# A minibinder against the anti-anti-sigma factor of Actinoplanes friuliensis

A binder at this site had to cover hydrophobic helical surface while accommodating the acidic and polar groups around it, which are costly to strip of water without a partner. The target was an anti-anti-sigma factor from Actinoplanes friuliensis, and the binder had 85 residues. All structures and binding outcomes were computed, and none was measured in an assay.

Target sequence: MVRVTVSGDVDAGTAPMLDRALQQALDQGQDRLEIDLAGVTHFSCAGLVVLVQTAERCRGDFVVVRTAAAVRRLLRVLDPPPLPSASSEGVTAELRF

Starting binder: MSKKDIIKVLIKEMKEAIDEYKKEAGEEEEEEEEEEEEEEEYTLDDLKEILEIAEKIIEKVGPDKITPTFKRAYEDMEFVFKKLA

Here is the predicted structure of the unmutated complex.
Amino acid sequence: MVRVTVSGDVDAGTAPMLDRALQQALDQGQDRLEIDLAGVTHFSCAGLVVLVQTAERCRGDFVVVRTAAAVRRLLRVLDPPPLPSASSEGVTAELRF
Amino acid sequence: MSKKDIIKVLIKEMKEAIDEYKKEAGEEEEEEEEEEEEEEEYTLDDLKEILEIAEKIIEKVGPDKITPTFKRAYEDMEFVFKKLA
């Protein structure tokens, strides 16, 4: 399992760094990628498209384990929002913006 | 979730940012919201058209005079368009 922890603002200025971090996480070849967004203070469609495309490339489980209010506001536009998952421990990457 | 869902989310975010810009600027009292046909599916061509409109607004107003909210929304839209194109 690989976990990526994100904090701060996610927008067009920061999404490229998030994209690279998620690509590097996928390259580890783990069977589960966990995304922790609890520390996110702003989340735009730039961040969403990066997450969706990462999920499409992920061959194992792709799970958003925690969200923040900024993230939940954006996800409400979707059909049923993805369910928060249980947390677990493993390889972690932290992104602060 | 599909590319069409992402485009739908982006269009809603852009509309919200434009509305917030109008409130912050205090200039628009007329409704810019067009009662357009209710499109249930948006395409990349629709996104490109909206991006071009935003660029014309920036050119008309001046890039140093647009609000930070509008600028952030435009940059998000440009990023998403490049990702989906």
């Amino acid at each position: 399992m690989v976990r990526v922890t994100v904090s701060g603002d996610v927008d067009a200025g920061t999404a490229p760094m998030l994209d690279r971090a998620l690509q590097q996480a996928l390259d580890q070849g783990q069977d589960r990628l966990e995304i922790d967004l609890a520390g996110v203070t702003h989340f735009s469609c730039a961040g969403l498209v990066v997450l969706v495309q990462t999920a499409e490339r992920c061959r194992g489980d792709f799970v958003v384990v925690r969200t923040a209010a900024a993230v939940r506001r954006l996800l409400r536009v979707l059909d049923p929002p993805p369910l928060p998952s249980a947390s677990s421990e493993g390889v972690t990457a932290e992104l602060r913006f | 979730m599909s590319k069409k869902d992402i485009i739908k989310v982006l269009i809603k975010e852009m509309k919200e940012a434009i509305d917030e810009y109008k409130k912050e600027a205090g200039e628009e009292e007329e409704e810019e919201e067009e009662e357009e046909e209710e499109e249930e599916e948006y395409t990349l061509d629709d996104l490109k058209e909206i991006l071009e409109i935003a660029e014309k607004i920036i050119e008309k107003v001046g890039p140093d005079k647009i609000t930070p909210t509008f600028k952030r929304a435009y940059e998000d839209m440009e990023f998403v368009f490049k990702k989906l194109a």

Binder helix 1 lay against target C45, V49, V52, L74 and V77, while helix 3 ran from target D9 and D11 across V49 to D19 and Q53. Each step mutated the best design so far and was compared with it.

## The N-terminal region and helix 3

In step 1, S to N at position 2 was judged neutral for predicted binding. Neither side chain in this binder loop held a steady target contact. The starting design was retained.

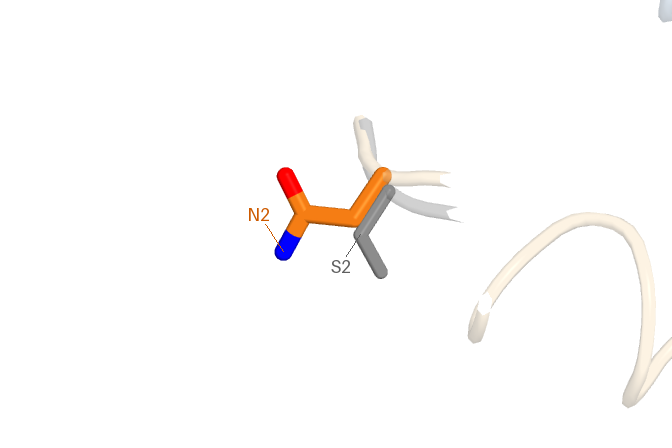
Position 2, S to N, with no target residue near enough to draw; close-ups show old side chains in gray, new ones in orange and target residues in blue. Dashes in these pictures mark polar contacts in a single prediction; some don't hold up in repeat predictions, and the text doesn't count them.

For step 2, I to V at position 6, L to W at 10 and F to N at 79, the short answer was much worse predicted binding. The variant could not be placed reliably. Binder L10 had rested against target C45, where tryptophan may have been too bulky, and binder F79 had covered a broad nonpolar patch. No single mutation could be blamed.

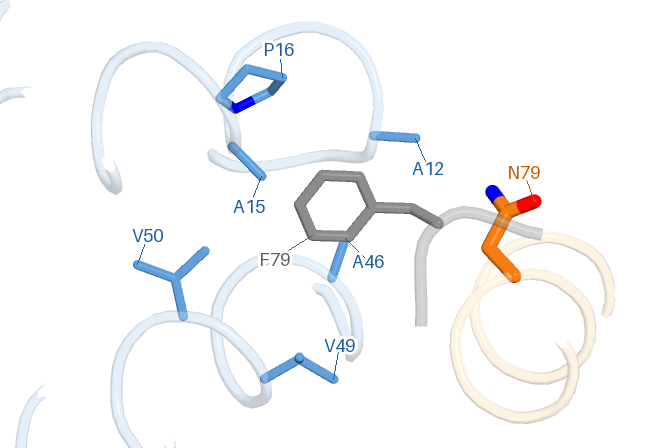
Position 79, F to N, with target A12, A15, P16, A46, V49 and V50.

The step 3 variant, K to L at position 12, R to K at 72 and D to Y at 76, was expected to bind far more weakly. Its position on the target was uncertain. Binder R72 had formed salt bridges with target D9 and D11, and binder D76 had hydrogen-bonded to target S44 and the A12 backbone. Lysine and tyrosine may have been unable to reproduce that geometry.

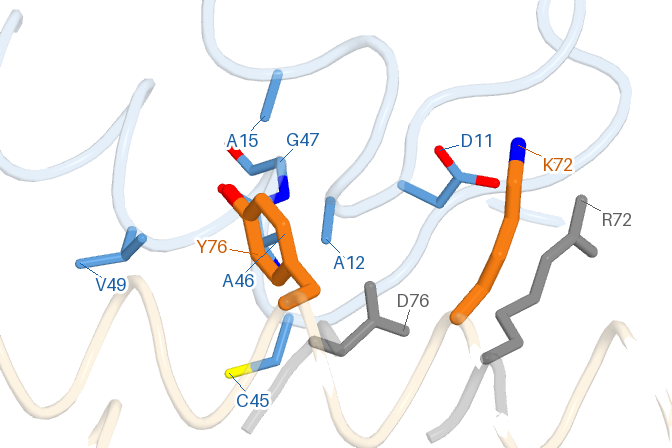
D to Y at 76 and R to K at 72, overlaid on the earlier pose, with target D11, A12, A15, C45, A46, G47 and V49.

With E to K at position 75 in step 4, the binder was predicted to bind about as before. Both side chains only grazed target A12, so their charge probably mattered little. The mutation was not kept.

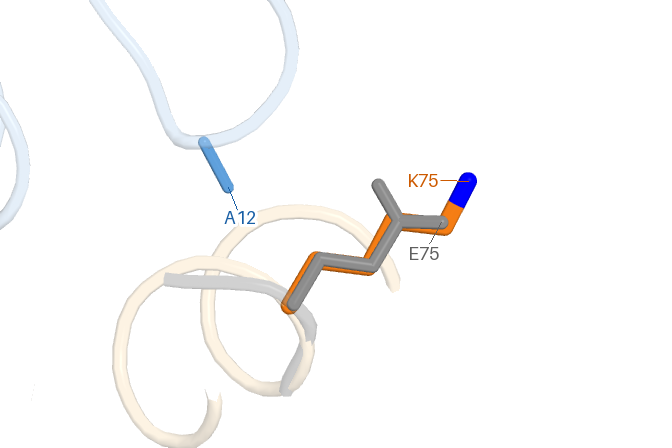
Position 75, E to K, beside target A12.

Step 5 concerned D to L at position 5 and K to R at 83, and predicted binding held. The leucine reached target V77 and L78, while the arginine kept the salt bridge to target D19 and added a hydrogen bond to Q53. Binder M1 lost touch with target L48, perhaps offsetting these gains. Neither mutation was retained.

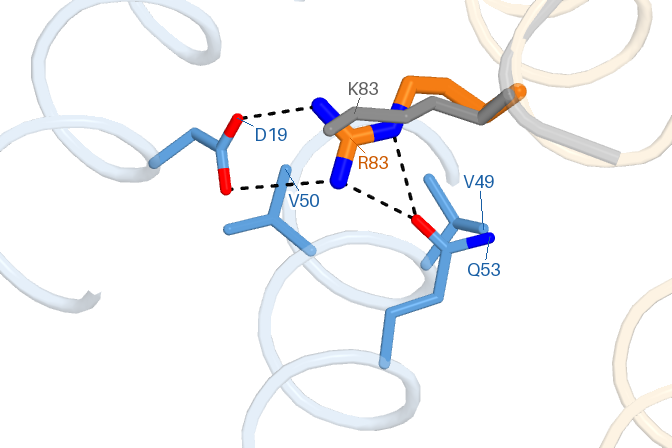
Position 83, K to R, with target D19, V49, V50 and Q53.

When step 6 introduced E to K at position 16, E to S at 75 and F to E at 79, computed binding fell sharply. No dependable complex emerged. Of the residues replaced, only binder F79 had made substantial contact, but its contribution was not isolated.

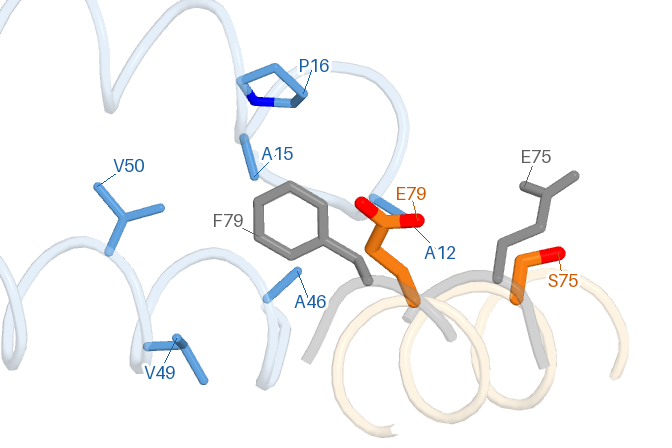
F to E at 79 and E to S at 75, with target A12, A15, P16, A46, V49 and V50.

In step 7, E to H at position 13, R to H at 72 and L to G at 84 were judged a large loss for predicted binding. The binding mode was unresolved. Histidine, short and mostly uncharged, was probably a poor partner for target D9 and D11, and glycine removed a side chain that had met target V49.

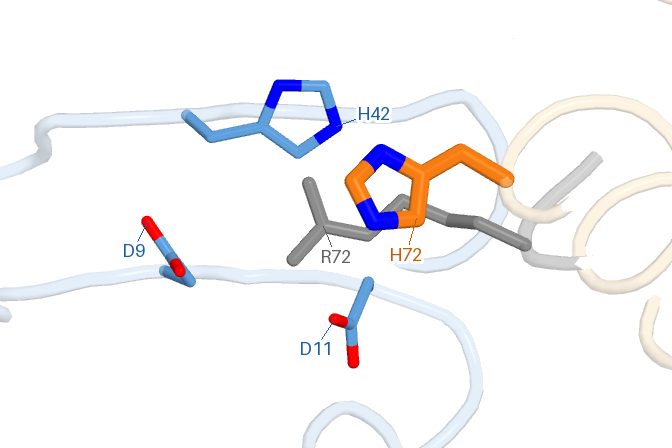
Position 72, R to H, with target D9, D11 and H42.

For step 8, E to D at position 13, D to P at 76 and K to R at 83, the summary was much poorer expected binding. Placement was again unreliable. Proline could not supply the aspartate's hydrogen bonds and may have distorted helix 3. The starting design still stood.

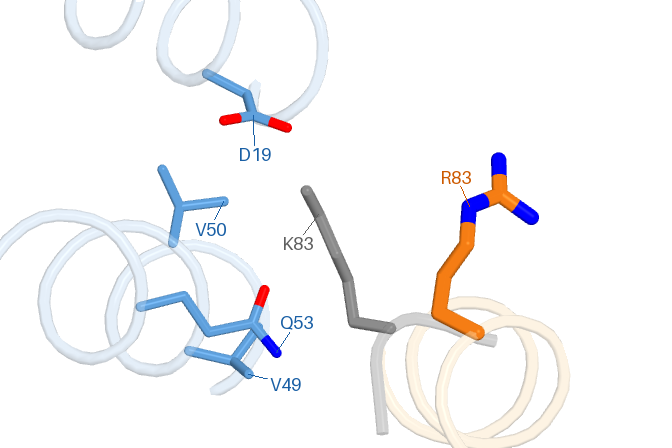
Position 83, K to R, overlaid on the earlier pose, with target D19, V49, V50 and Q53.

## Helix 1 and the ends of helix 3

The step 9 variant, S to N at position 2, I to V at 6 and E to K at 16, was expected to bind more strongly. Binder V6 kept contact with target V49 and V52 and also met L48, suggesting that the smaller side chain let helix 1 settle differently. Binder N2 brushed target V52, and binder K16 made no lasting contact. The position 2 mutation had been neutral alone, but credit could not be assigned. All three were carried forward.

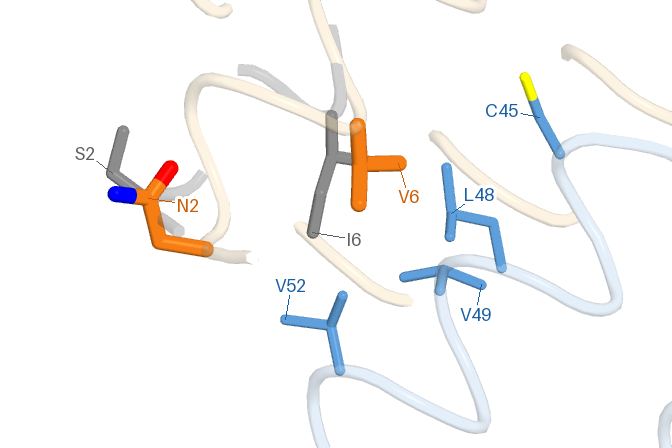
I to V at 6 and S to N at 2, with target C45, L48, V49 and V52.

With P to K at position 68 and K to R at 83 in step 10, the binder was modelled to bind more tightly. Binder R83 again added a hydrogen bond to target Q53 and kept the D19 salt bridge, despite the like charge of target R57 nearby. Position 68 stayed clear of the target, though removing proline may have steadied helix 3. Since arginine had brought no net gain in step 5, it could not be credited alone. Both were kept.

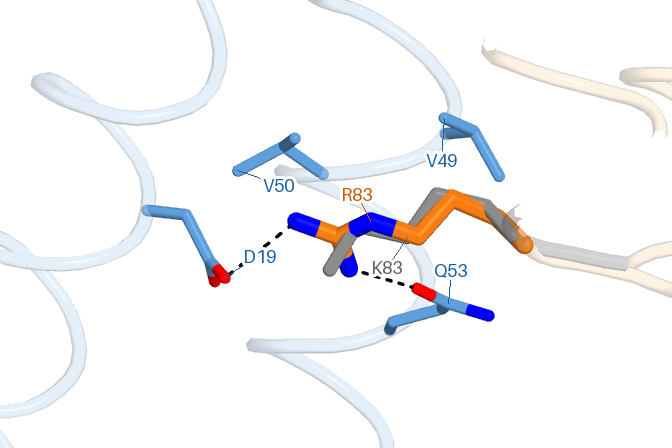
Position 83, K to R, with target D19, V49, V50 and Q53.

Step 11 concerned D to P at position 5, R to W at 72 and R to K at 83, and predicted binding worsened. Tryptophan touched target H42 but gave up the salt bridges to D9 and D11. Binder M1 lost target L48, L75 and L78, possibly because proline disturbed helix 1. New hydrogen bonds from binder D76 to the target backbone apparently did not compensate, and the variant was dropped.

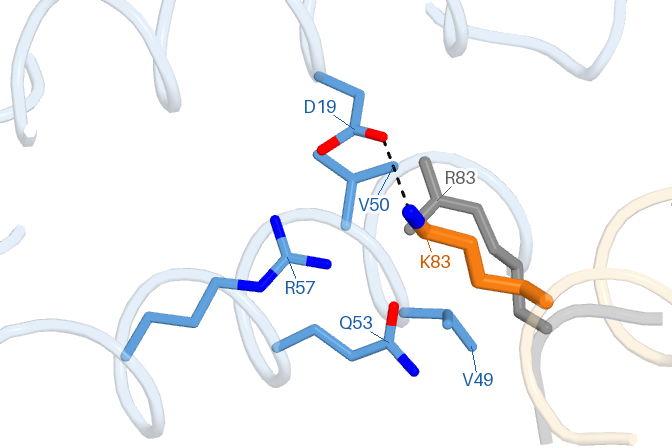
Position 83, R to K, with target D19, V49, V50, Q53 and R57.

When step 12 introduced K to R at position 3, computed binding stayed about level. The arginine formed a salt bridge with target E56, but such pairs at an interface's edge often gain little over contact with water. It was not retained.

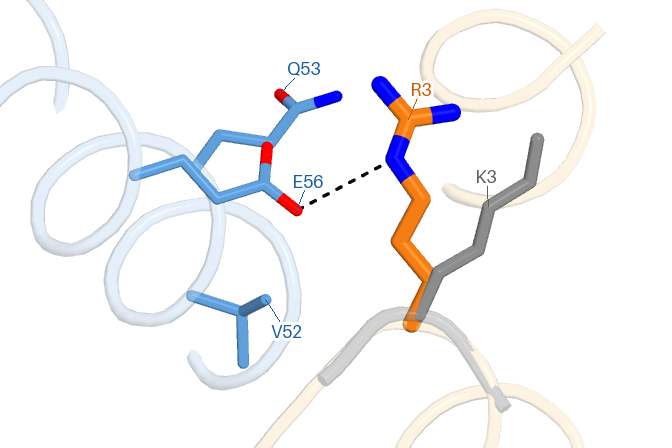
Position 3, K to R, with target V52, Q53 and E56.

## Target C45 and the surrounding surface

In step 13, L to A at position 10 was judged a large gain for predicted binding. Alanine still touched target C45, while binder K8 gained contact with target L78 and binder D76 with target A46. Leucine had probably held the binder slightly away from the target, consistent with the result of the tryptophan-containing variant in step 2. This became the best design so far.

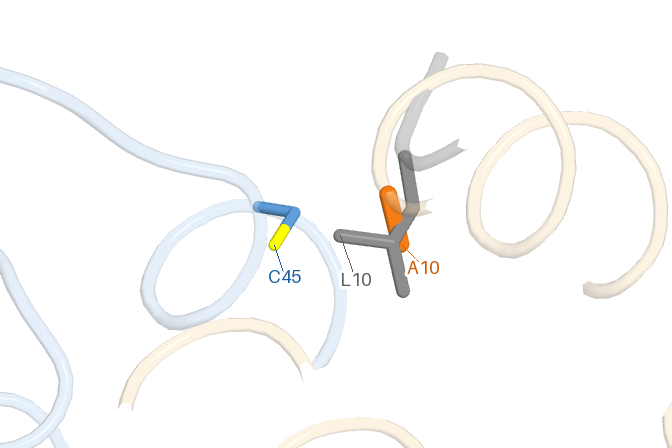
Position 10, L to A, beside target C45.

For step 14, D to E at position 5, V to R at 6 and E to M at 13, the short answer was far weaker predicted binding. No trustworthy arrangement was found. Arginine put a charge where valine had met target L48, V49 and V52. Binder E13 had by then been hydrogen-bonded to the target C45 backbone and paired with target R73, roles that methionine was unlikely to fill.

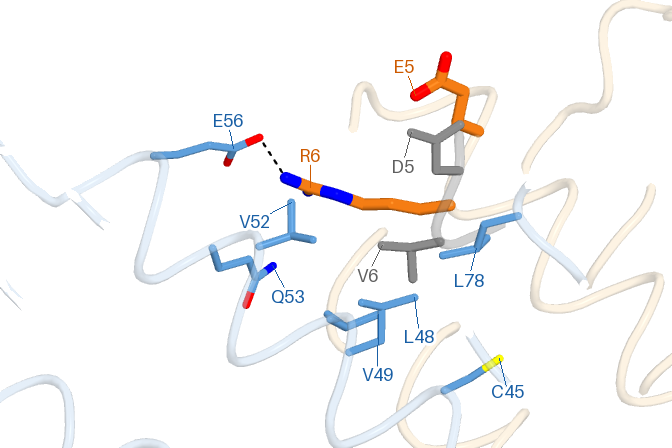
V to R at 6 and D to E at 5, with target C45, L48, V49, V52, Q53, E56 and L78.

The step 15 variant, R to H at position 72, F to E at 79 and V to F at 80, was expected to bind much more weakly. It had no well-defined placement. Besides replacing the arginine and the aromatic ring, it may have crowded target C45 and V49, which binder V80 had touched.

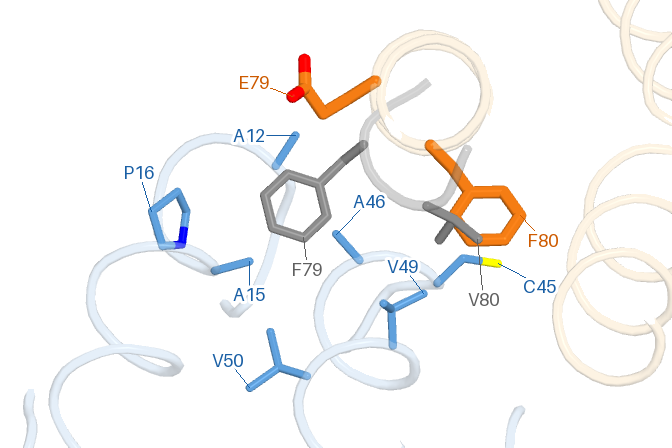
F to E at 79 and V to F at 80, with target A12, A15, P16, C45, A46, V49 and V50.

With V to I at position 9, E to D at 75 and F to E at 79 in step 16, the binder was predicted to bind roughly as before. Binder I9 traded target C45 and L48 for V77, and binder E79 retained only target A12 and A46. The contacts did not explain this tolerance, but the phenylalanine was evidently dispensable in this setting. The variant was not adopted.

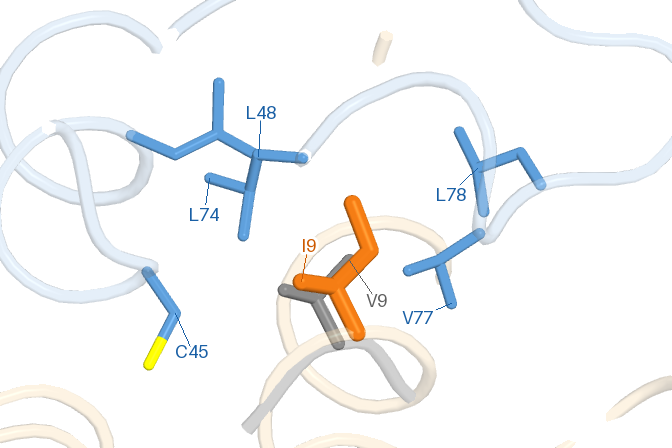
Position 9, V to I, with target C45, L48, L74, V77 and L78.

Step 17 concerned K to P at position 3, E to D at 13 and R to F at 83, and predicted binding worsened greatly. The shorter aspartate lost hold of target C45, R73 and L74. Phenylalanine lay against target D19 and Q53 without the salt bridge or hydrogen bonds. Either loss could have contributed, as could proline in helix 1.

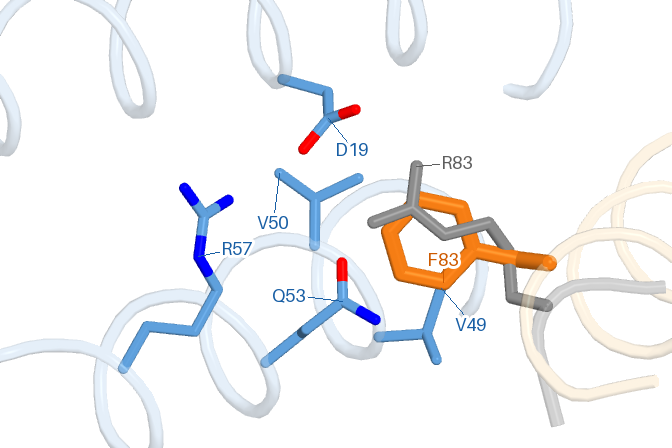
Position 83, R to F, with target D19, V49, V50, Q53 and R57.

When step 18 introduced K to Y at position 8, K to F at 12 and D to I at 76, computed binding dropped steeply. The complex could not be modelled with confidence. Rings replaced flexible lysines beside target L78 and V77, and isoleucine could not hydrogen-bond through its side chain to target S44 or A12.

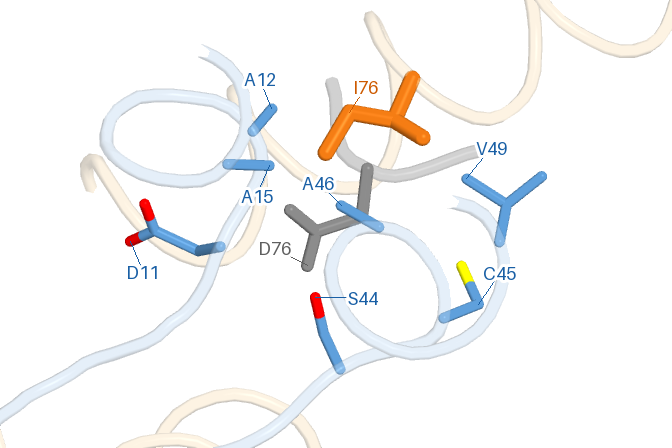
Position 76, D to I, overlaid on the earlier pose, with target D11, A12, A15, S44, C45, A46 and V49.

## The whole interface

The best design overall came from step 13 and carried N2, V6, A10, K16, K68 and R83. It was predicted to bind far better than the start, with a confidently modelled interface.

Final binder: MNKKDVIKVAIKEMKKAIDEYKKEAGEEEEEEEEEEEEEEEYTLDDLKEILEIAEKIIEKVGPDKITKTFKRAYEDMEFVFKRLA

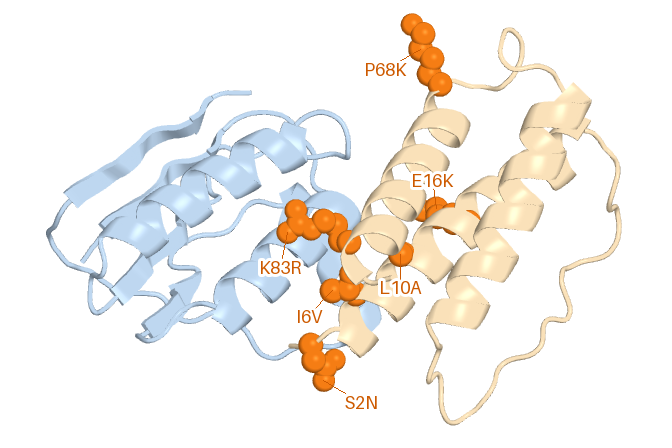
The final complex, with the target in pale blue, the binder in pale orange and side chains that differ from the start as orange spheres.

The predictions favored compact nonpolar binder residues against target C45, L48, V49 and V52: alanine at position 10, the only gain isolated by a single mutation, and valine at 6, 9 and 80. Binder M1 and L84 extended this cover. Binder F79 spanned a broad patch but could be replaced in one combination.

Around that core, the predictions favored binder R72 facing target D9 and D11, binder D76 facing target S44 and A12, binder E13 reaching target R73 and the C45 backbone, and a positive residue at 83 for target D19. This support came from grouped mutations and was therefore less certain. Extra contacts from binder positions 3 and 5 brought no clear benefit. The predictions argued against bulk near target C45, charge at binder position 6, new prolines in the contacting helices, and hydrophobic replacements for the paired polar residues.